Student: The target is the 3-phenylpropionate/trans-cinnamate dioxygenase ferredoxin subunit from Bacillales.

Target sequence: MQHTEGSNPVSDNAYIYVCSSSELEEDDLFECEIGTETVVVGRGEGNVYAVQGICSHAYAELADGELDGTCLTCPLHFACFDIRDGSVLEGPADTPLQVYKAIEADGSIWVSRERG

Starting minibinder: PSKYERIMERIRRAGRMTLDELRGFMAEMRRAADRGEFTPEQSLAQFRAFMPTFRVARRKAREAAAQ

Predicted starting complex, target first:
């Protein structure tokens, strides 16, 4: 067991502020930009997650879709993804979404480009 | 009427559906879109028309479960 001096750390994460915790209710979706990438942030079953904001099947903004539990549904063809890990739950999509690290702390929600 | 118009009419009447029925209808629209039966514009219109009813039903089901 390591009392962990040596396991530390990612020191160069870039977090951006997304919104206050009260502005992201259960099933809400919030779009943000990280660098040139569109990211969607959602609250599913009480937890905050961030994934690629453009559907992997066809160009569509996932923030225009719907989150139901942890199932994120694309508005164009109703493809469904697990917002927790980006995996495809229902076709026609066949490529997972990229996942981003999301932190909820002190009443605020933040996202980085690092995989969560 | 066209298949698109029949779907839109069903959406307009979806307020009477249970949550389970709404999930089944959403799956039907997904399969039709996957088969190419609607243009992207039509699919988006279906989604936008359908989701308000779905959100209401889901919220009601959650409220009932919390009592």
């Amino acid at each position: 067991m390591q009392h962990t001096e040596g396991s530390n750390p990612v020191s160069d994460n870039a977090y951006i502020y997304v919104c206050s915790s009260s502005e992201l209710e259960e099933d809400d979706l919030f779009e943000c930009e990280i660098g040139t990438e569109t990211v969607v942030v959602g609250r599913g079953e009480g937890n905050v997650y961030a994934v690629q904001g453009i559907c992997s099947h066809a160009y569509a903004e996932l923030a225009d879709g719907e989150l139901d539990g942890t199932c994120l549904t694309c508005p164009l063809h109703f493809a469904c993804f697990d917002i927790r890990d980006g995996s495809v739950l229902e076709g026609p999509a066949d490529t997972p979404l990229q996942v981003y690290k999301a932190i909820e702390a002190d009443g605020s929600i933040w996202v980085s480009r690092e995989r969560g | 009427p066209s298949k698109y118009e029949r779907i839109m009419e069903r959406i307009r009447r979806a307020g009477r559906m249970t949550l389970d029925e709404l999930r089944g209808f959403m799956a039907e629209m997904r399969r039709a879109a996957d088969r190419g039966e609607f243009t992207p514009e039509q699919s988006l219109a279906q989604f936008r028309a359908f989701m308000p009813t779905f959100r209401v039903a889901r919220r009601k089901a959650r409220e009932a479960a919390a009592q």

Tutor: All structures and binding changes here are computed predictions, unconfirmed by measurement.

Student: What does F47R do? The binder's F47, on helix 3, rests against target G65, P75 and F78.

Tutor: Computed binding goes down, and no reliable binding position emerges. A charged side chain probably suits this largely nonpolar patch poorly.

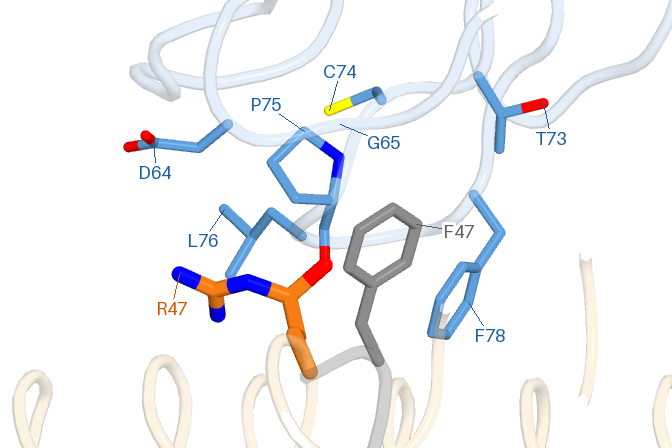
F47R near target G65, P75 and F78, with the old side chain gray, the new one orange and target residues blue. Each close-up shows one of several predicted models, with close polar atoms joined by dashes; the description keeps to bonds found in a majority of the models.

Student: And R23F+M51A? R23, on helix 2, forms a salt bridge with target D68, while M51, on helix 3, touches target E66.

Tutor: Predicted binding is reduced, and the binder's placement is uncertain. Losing either the charge pair or the methionine's packing could be responsible.

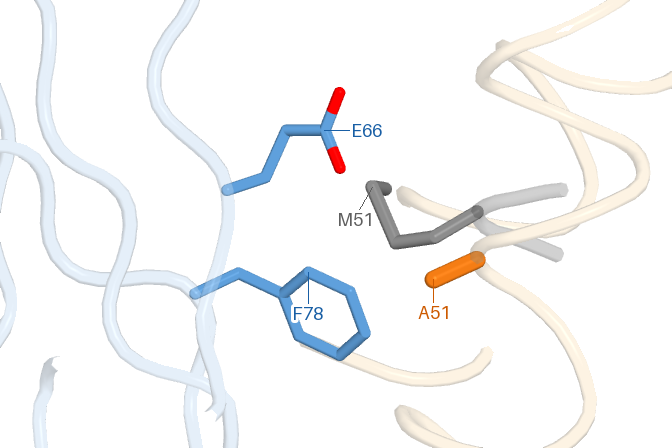
M51A beside target E66 and F78.

Student: What about F47L, putting leucine where the ring meets target G65, P75 and F78?

Tutor: It is predicted to diminish binding, with no dependable arrangement to inspect. Hydrophobicity alone seems insufficient here, and the ring's shape may matter.

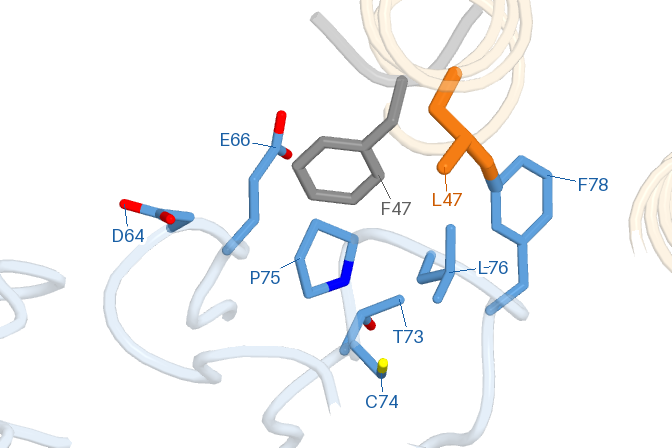
F47L near target T73, P75 and F78.

Student: R13D reverses a charge on helix 1, where R13 has no lasting target contact. What follows?

Tutor: Predicted binding is essentially unchanged. D13 makes no lasting contact either, which likely explains it. The substitution is not kept.

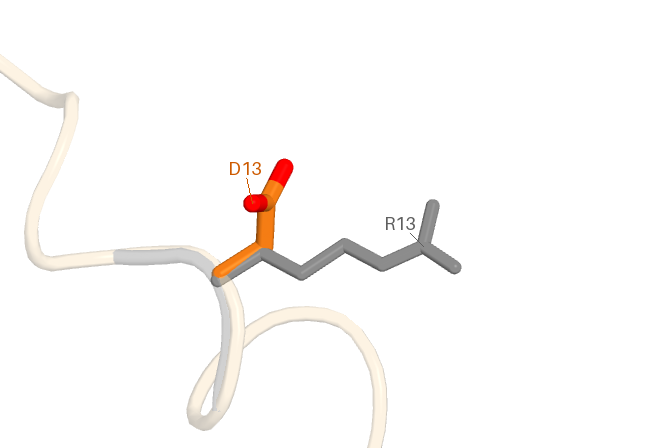
R13D, with the old binder overlaid on the new pose and no target residue close enough to draw.

Student: How about P40S+R55K, on helix 3? P40 grazes target L76, and R55 forms a salt bridge with target E66.

Tutor: Computed binding stays about level, so the starting sequence remains the parent. S40 still grazes L76, while K55 keeps the bridge and touches target D27. Retaining the positive charge may be enough.

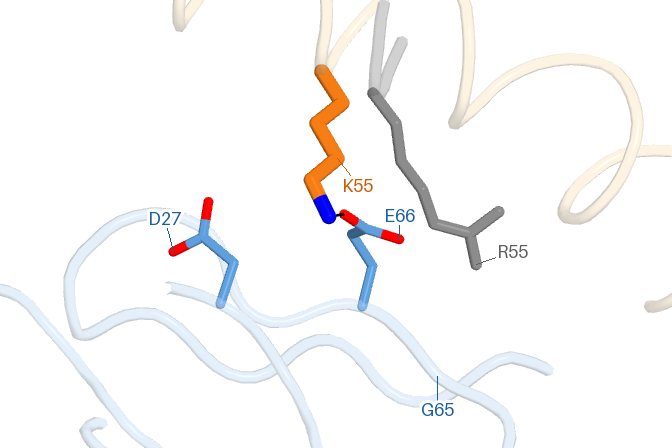
R55K near target D27, G65 and E66.

Student: What about M26F+D34T, on helix 2? M26 lies against target F78, and D34 against target P92.

Tutor: The pair is predicted to boost binding greatly, and this variant becomes the parent sequence. Both positions keep their partners. Binder F47 gains target T73, and binder R55 gains bonds to target D27 and the L67 backbone, though binder R62 loses its D27 bridge. Aromatic packing could help, as could removing a negative charge near an acidic target, but neither substitution is isolated.

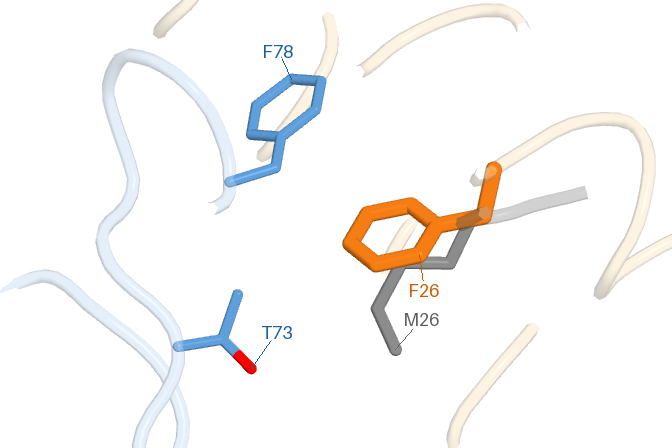
M26F beside target T73 and F78.

Student: And F26V+F47S? Both rings touch target F78, with F47 also covering target G65, E66, T73 and P75.

Tutor: Computed binding goes down sharply, and the binder cannot be placed reliably. Shrinking both side chains probably hollows out the hydrophobic contact.

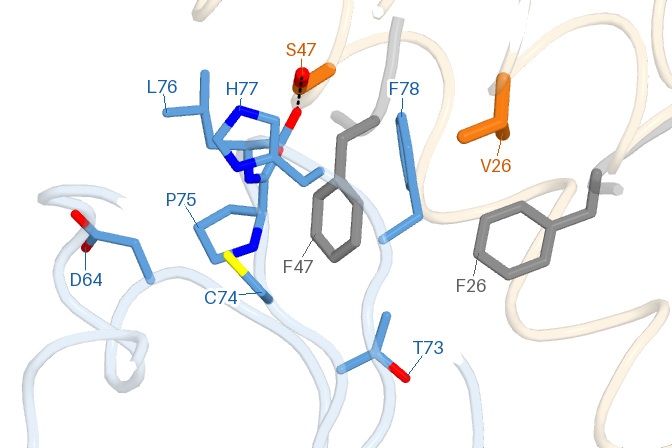
F26V+F47S near target T73, P75 and F78.

Student: F26Y adds a hydroxyl to the ring touching target F78. What happens?

Tutor: Predicted binding is greatly reduced. Y26 keeps that packing and hydrogen-bonds to the F78 backbone, but binder R30 loses its own bond there. Binder R55 also releases target D27 and L67. The hydroxyl may compete with R30, so a new hydrogen bond need not be a net gain.

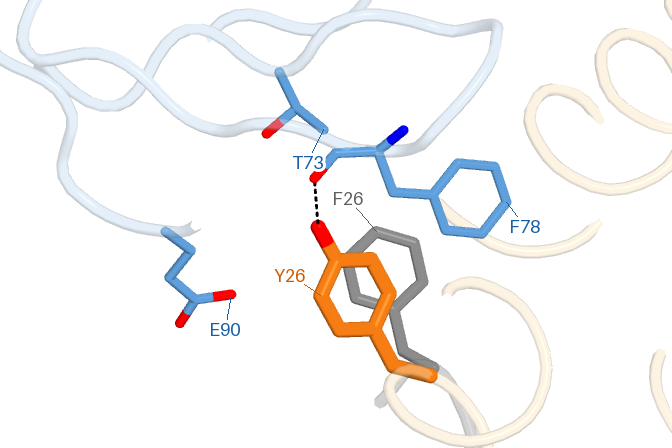
F26Y near target T73, F78 and E90.

Student: What of P40D, where the proline now sits against target L76?

Tutor: Computed binding goes down. D40 keeps L76 and hydrogen-bonds to target H77, and binder R62 regains target D27. However, binder S43 loses L76, and R55 loses target D27 and L67. A carboxylate beside leucine may cost more than its hydrogen bond returns.

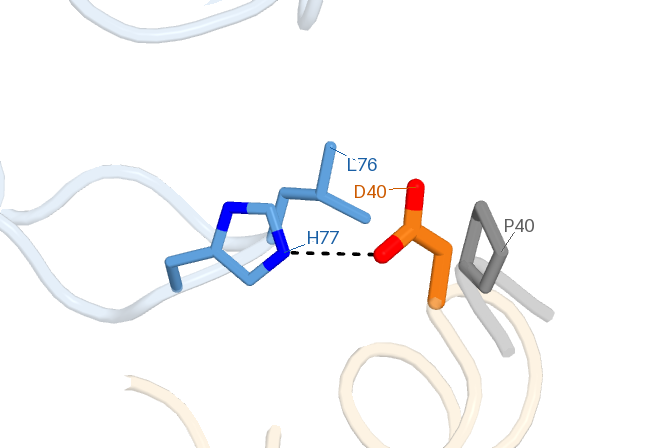
P40D beside target L76 and H77.

Student: And R30Y? This helix 2 arginine lies along target F78, E90 and P92, hydrogen-bonding to the F78 backbone.

Tutor: That is predicted to diminish binding severely, leaving no trustworthy model of the complex. A rigid tyrosine probably cannot reproduce arginine's flexible reach to the backbone.

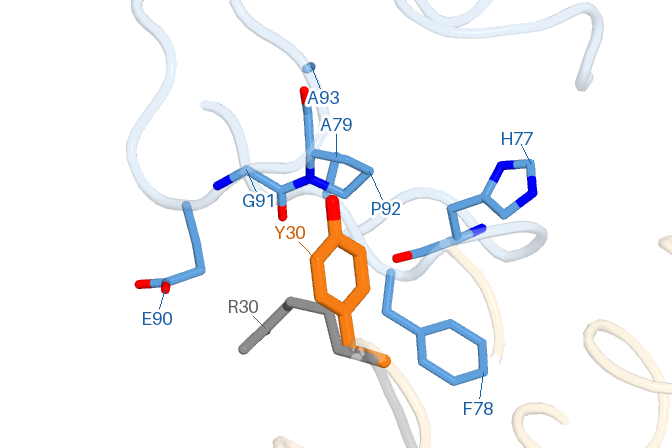
R30Y overlaid on the earlier design's pose, near target F78, E90 and P92.

Student: R59, on helix 3, forms a salt bridge with target D27. How does R59Y fare?

Tutor: Computed binding drops steeply. Y59 has no persistent target contact, and binder A33, T34 and S43 lose target H77, P92 and L76, respectively. Binder R23 and R58 gain salt bridges, but these apparently cannot offset the lost charge and packing.

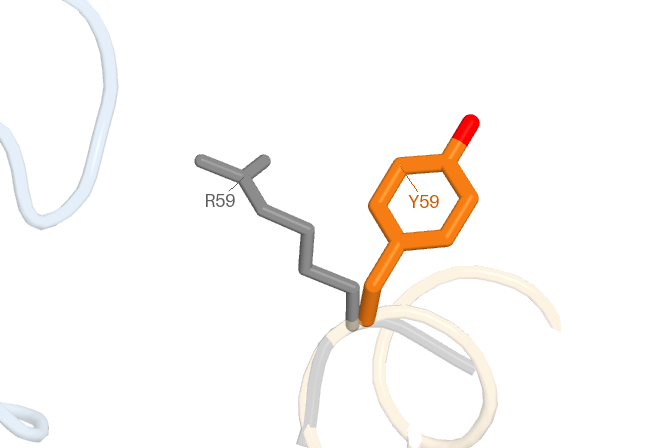
R59Y, with the old binder overlaid on the new pose and no target residue close enough to draw.

Student: What about R48S, on the same helix? R48 only brushes target D64.

Tutor: Predicted binding is much reduced. S48 makes no lasting contact, and binder R55 loses target D27 and L67. The contacts do not readily explain so large an effect, though weaker long-range attraction to the acidic surface could contribute.

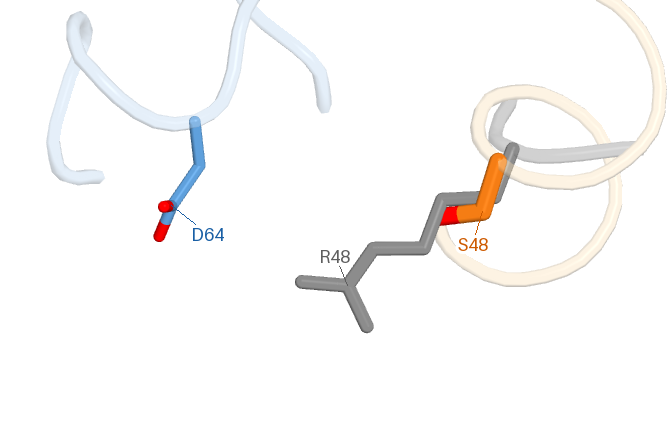
R48S near target D64.

Student: And R59K, which puts another positive residue in place of the arginine bridging to target D27?

Tutor: Computed binding goes far down. K59 holds no steady contact, and binder R55 again loses target D27 and L67. Charge alone appears insufficient, so arginine's reach and broad hydrogen-bonding tip may matter.

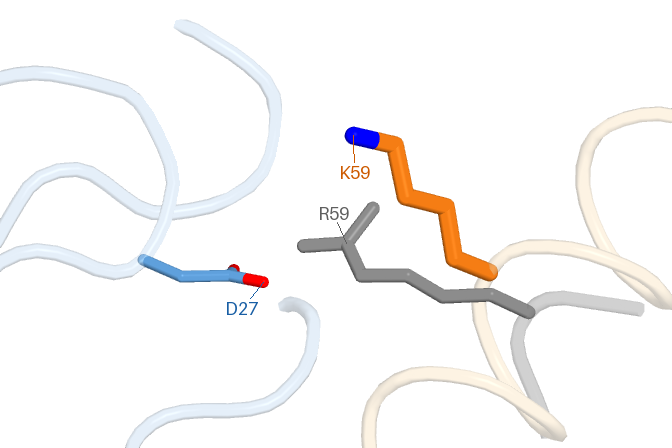
R59K near target D27.

Student: S43, on helix 3, sits against target L76. What does S43Y do?

Tutor: It is predicted to diminish binding greatly, and no convincing placement emerges. There is probably too little room for a ring.

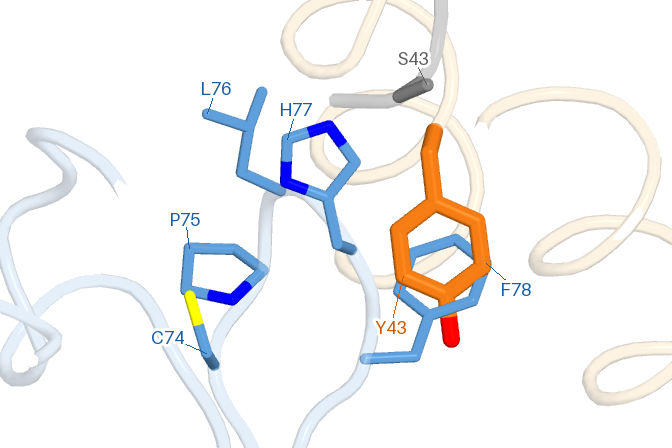
S43Y overlaid on the earlier design's pose, near target P75, L76 and H77.

Student: How about F47W, enlarging the ring that meets target G65, E66, T73, P75 and F78?

Tutor: Predicted binding is sharply reduced. W47 keeps those contacts and adds target C74. On helix 2, however, R30 loses its backbone bond to target F78, A33 trades target H77 for F78, and T34 leaves target P92. The extra bulk seems to disturb the neighboring helix's fit.

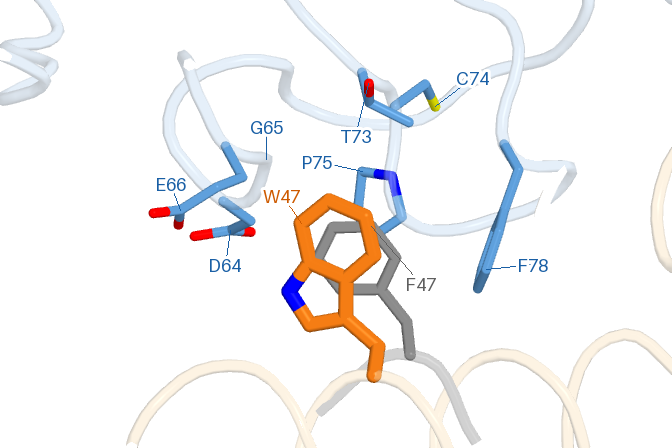
F47W near target G65, E66, T73, C74, P75 and F78.

Student: And A33V? This helix 2 alanine touches target H77.

Tutor: Predicted binding is improved, making this variant the parent sequence. V33 reaches both target H77 and F78, plausibly filling a small gap. Binder R23 and F54 gain contacts with target D68, and binder R58 adds packing against target D27. Meanwhile, binder T34, S43 and R55 lose target P92, L76 and D27, respectively.

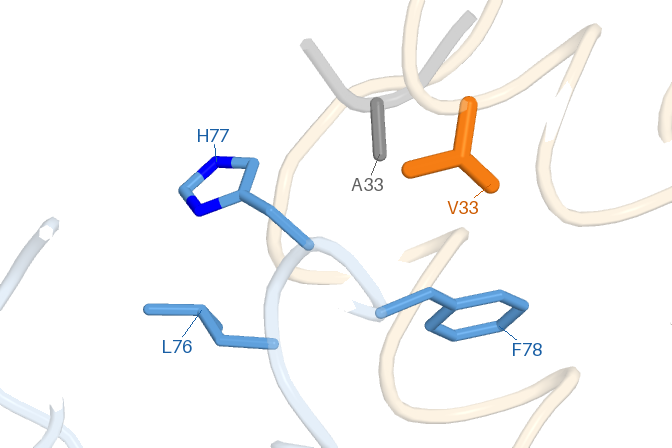
A33V beside target L76, H77 and F78.

Student: What about R58Q+R62K, on helix 3? R58 bridges to target D27, E66 and D68 and hydrogen-bonds to the target's L67 backbone. R62 also bridges to D27.

Tutor: Computed binding goes down steeply. Q58 only skims D68, K62 has no stable contact, and the binder shifts. Its R23 and F54 lose target D68, and its P40 loses target L76. Dismantling R58's charge network is a likely cause, although the paired substitutions cannot be separated.

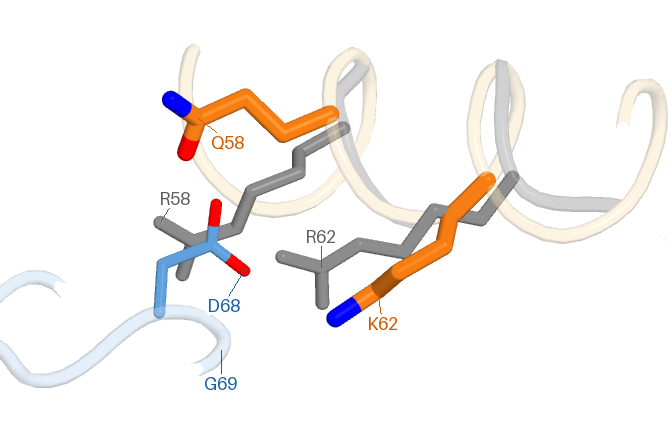
R58Q+R62K near target D68 and G69, with the old binder overlaid on the new pose.

Student: Which sequence comes out best overall?

Tutor: The one carrying M26F+D34T+A33V, whose predicted binding is greatly improved over the start.

Final sequence: PSKYERIMERIRRAGRMTLDELRGFFAEMRRAVTRGEFTPEQSLAQFRAFMPTFRVARRKAREAAAQ

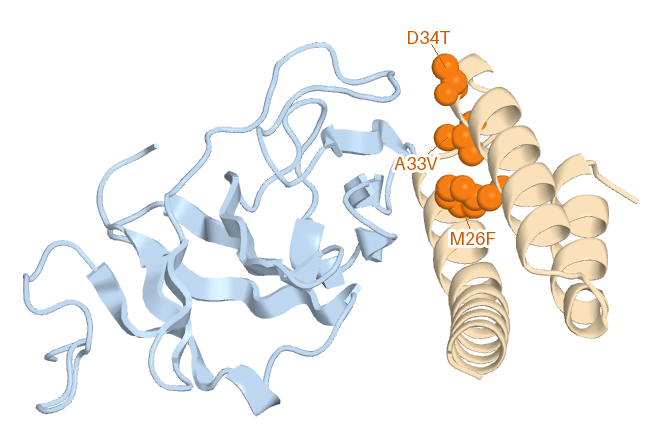
The final complex, with the target pale blue, the binder pale orange and the M26F+D34T+A33V side chains as orange spheres.

Student: So what does this target want from a binder?

Tutor: The predictions favor a closely fitted hydrophobic cluster around target P75, H77 and F78. On the binder, that means phenylalanine at 26 and 47 and valine at 33, supported by M29 and L44, with R30 bonding to the target backbone. Threonine at 34 is supported only in combination with F26.

They also favor arginines facing the target's acidic D27, E66 and D68, centered on binder R58 and joined by R23, R55 and R62. Lysine appears tolerable at 55. Binder R48 and R59 are worth keeping, though neither is a steady contact in the final model.

They disfavor tyrosine at binder positions 26, 30, 43 and 59, lysine at 59, aspartate at 40, and every replacement tried for F47. Added contacts need weighing against what they displace elsewhere in the modelled interface.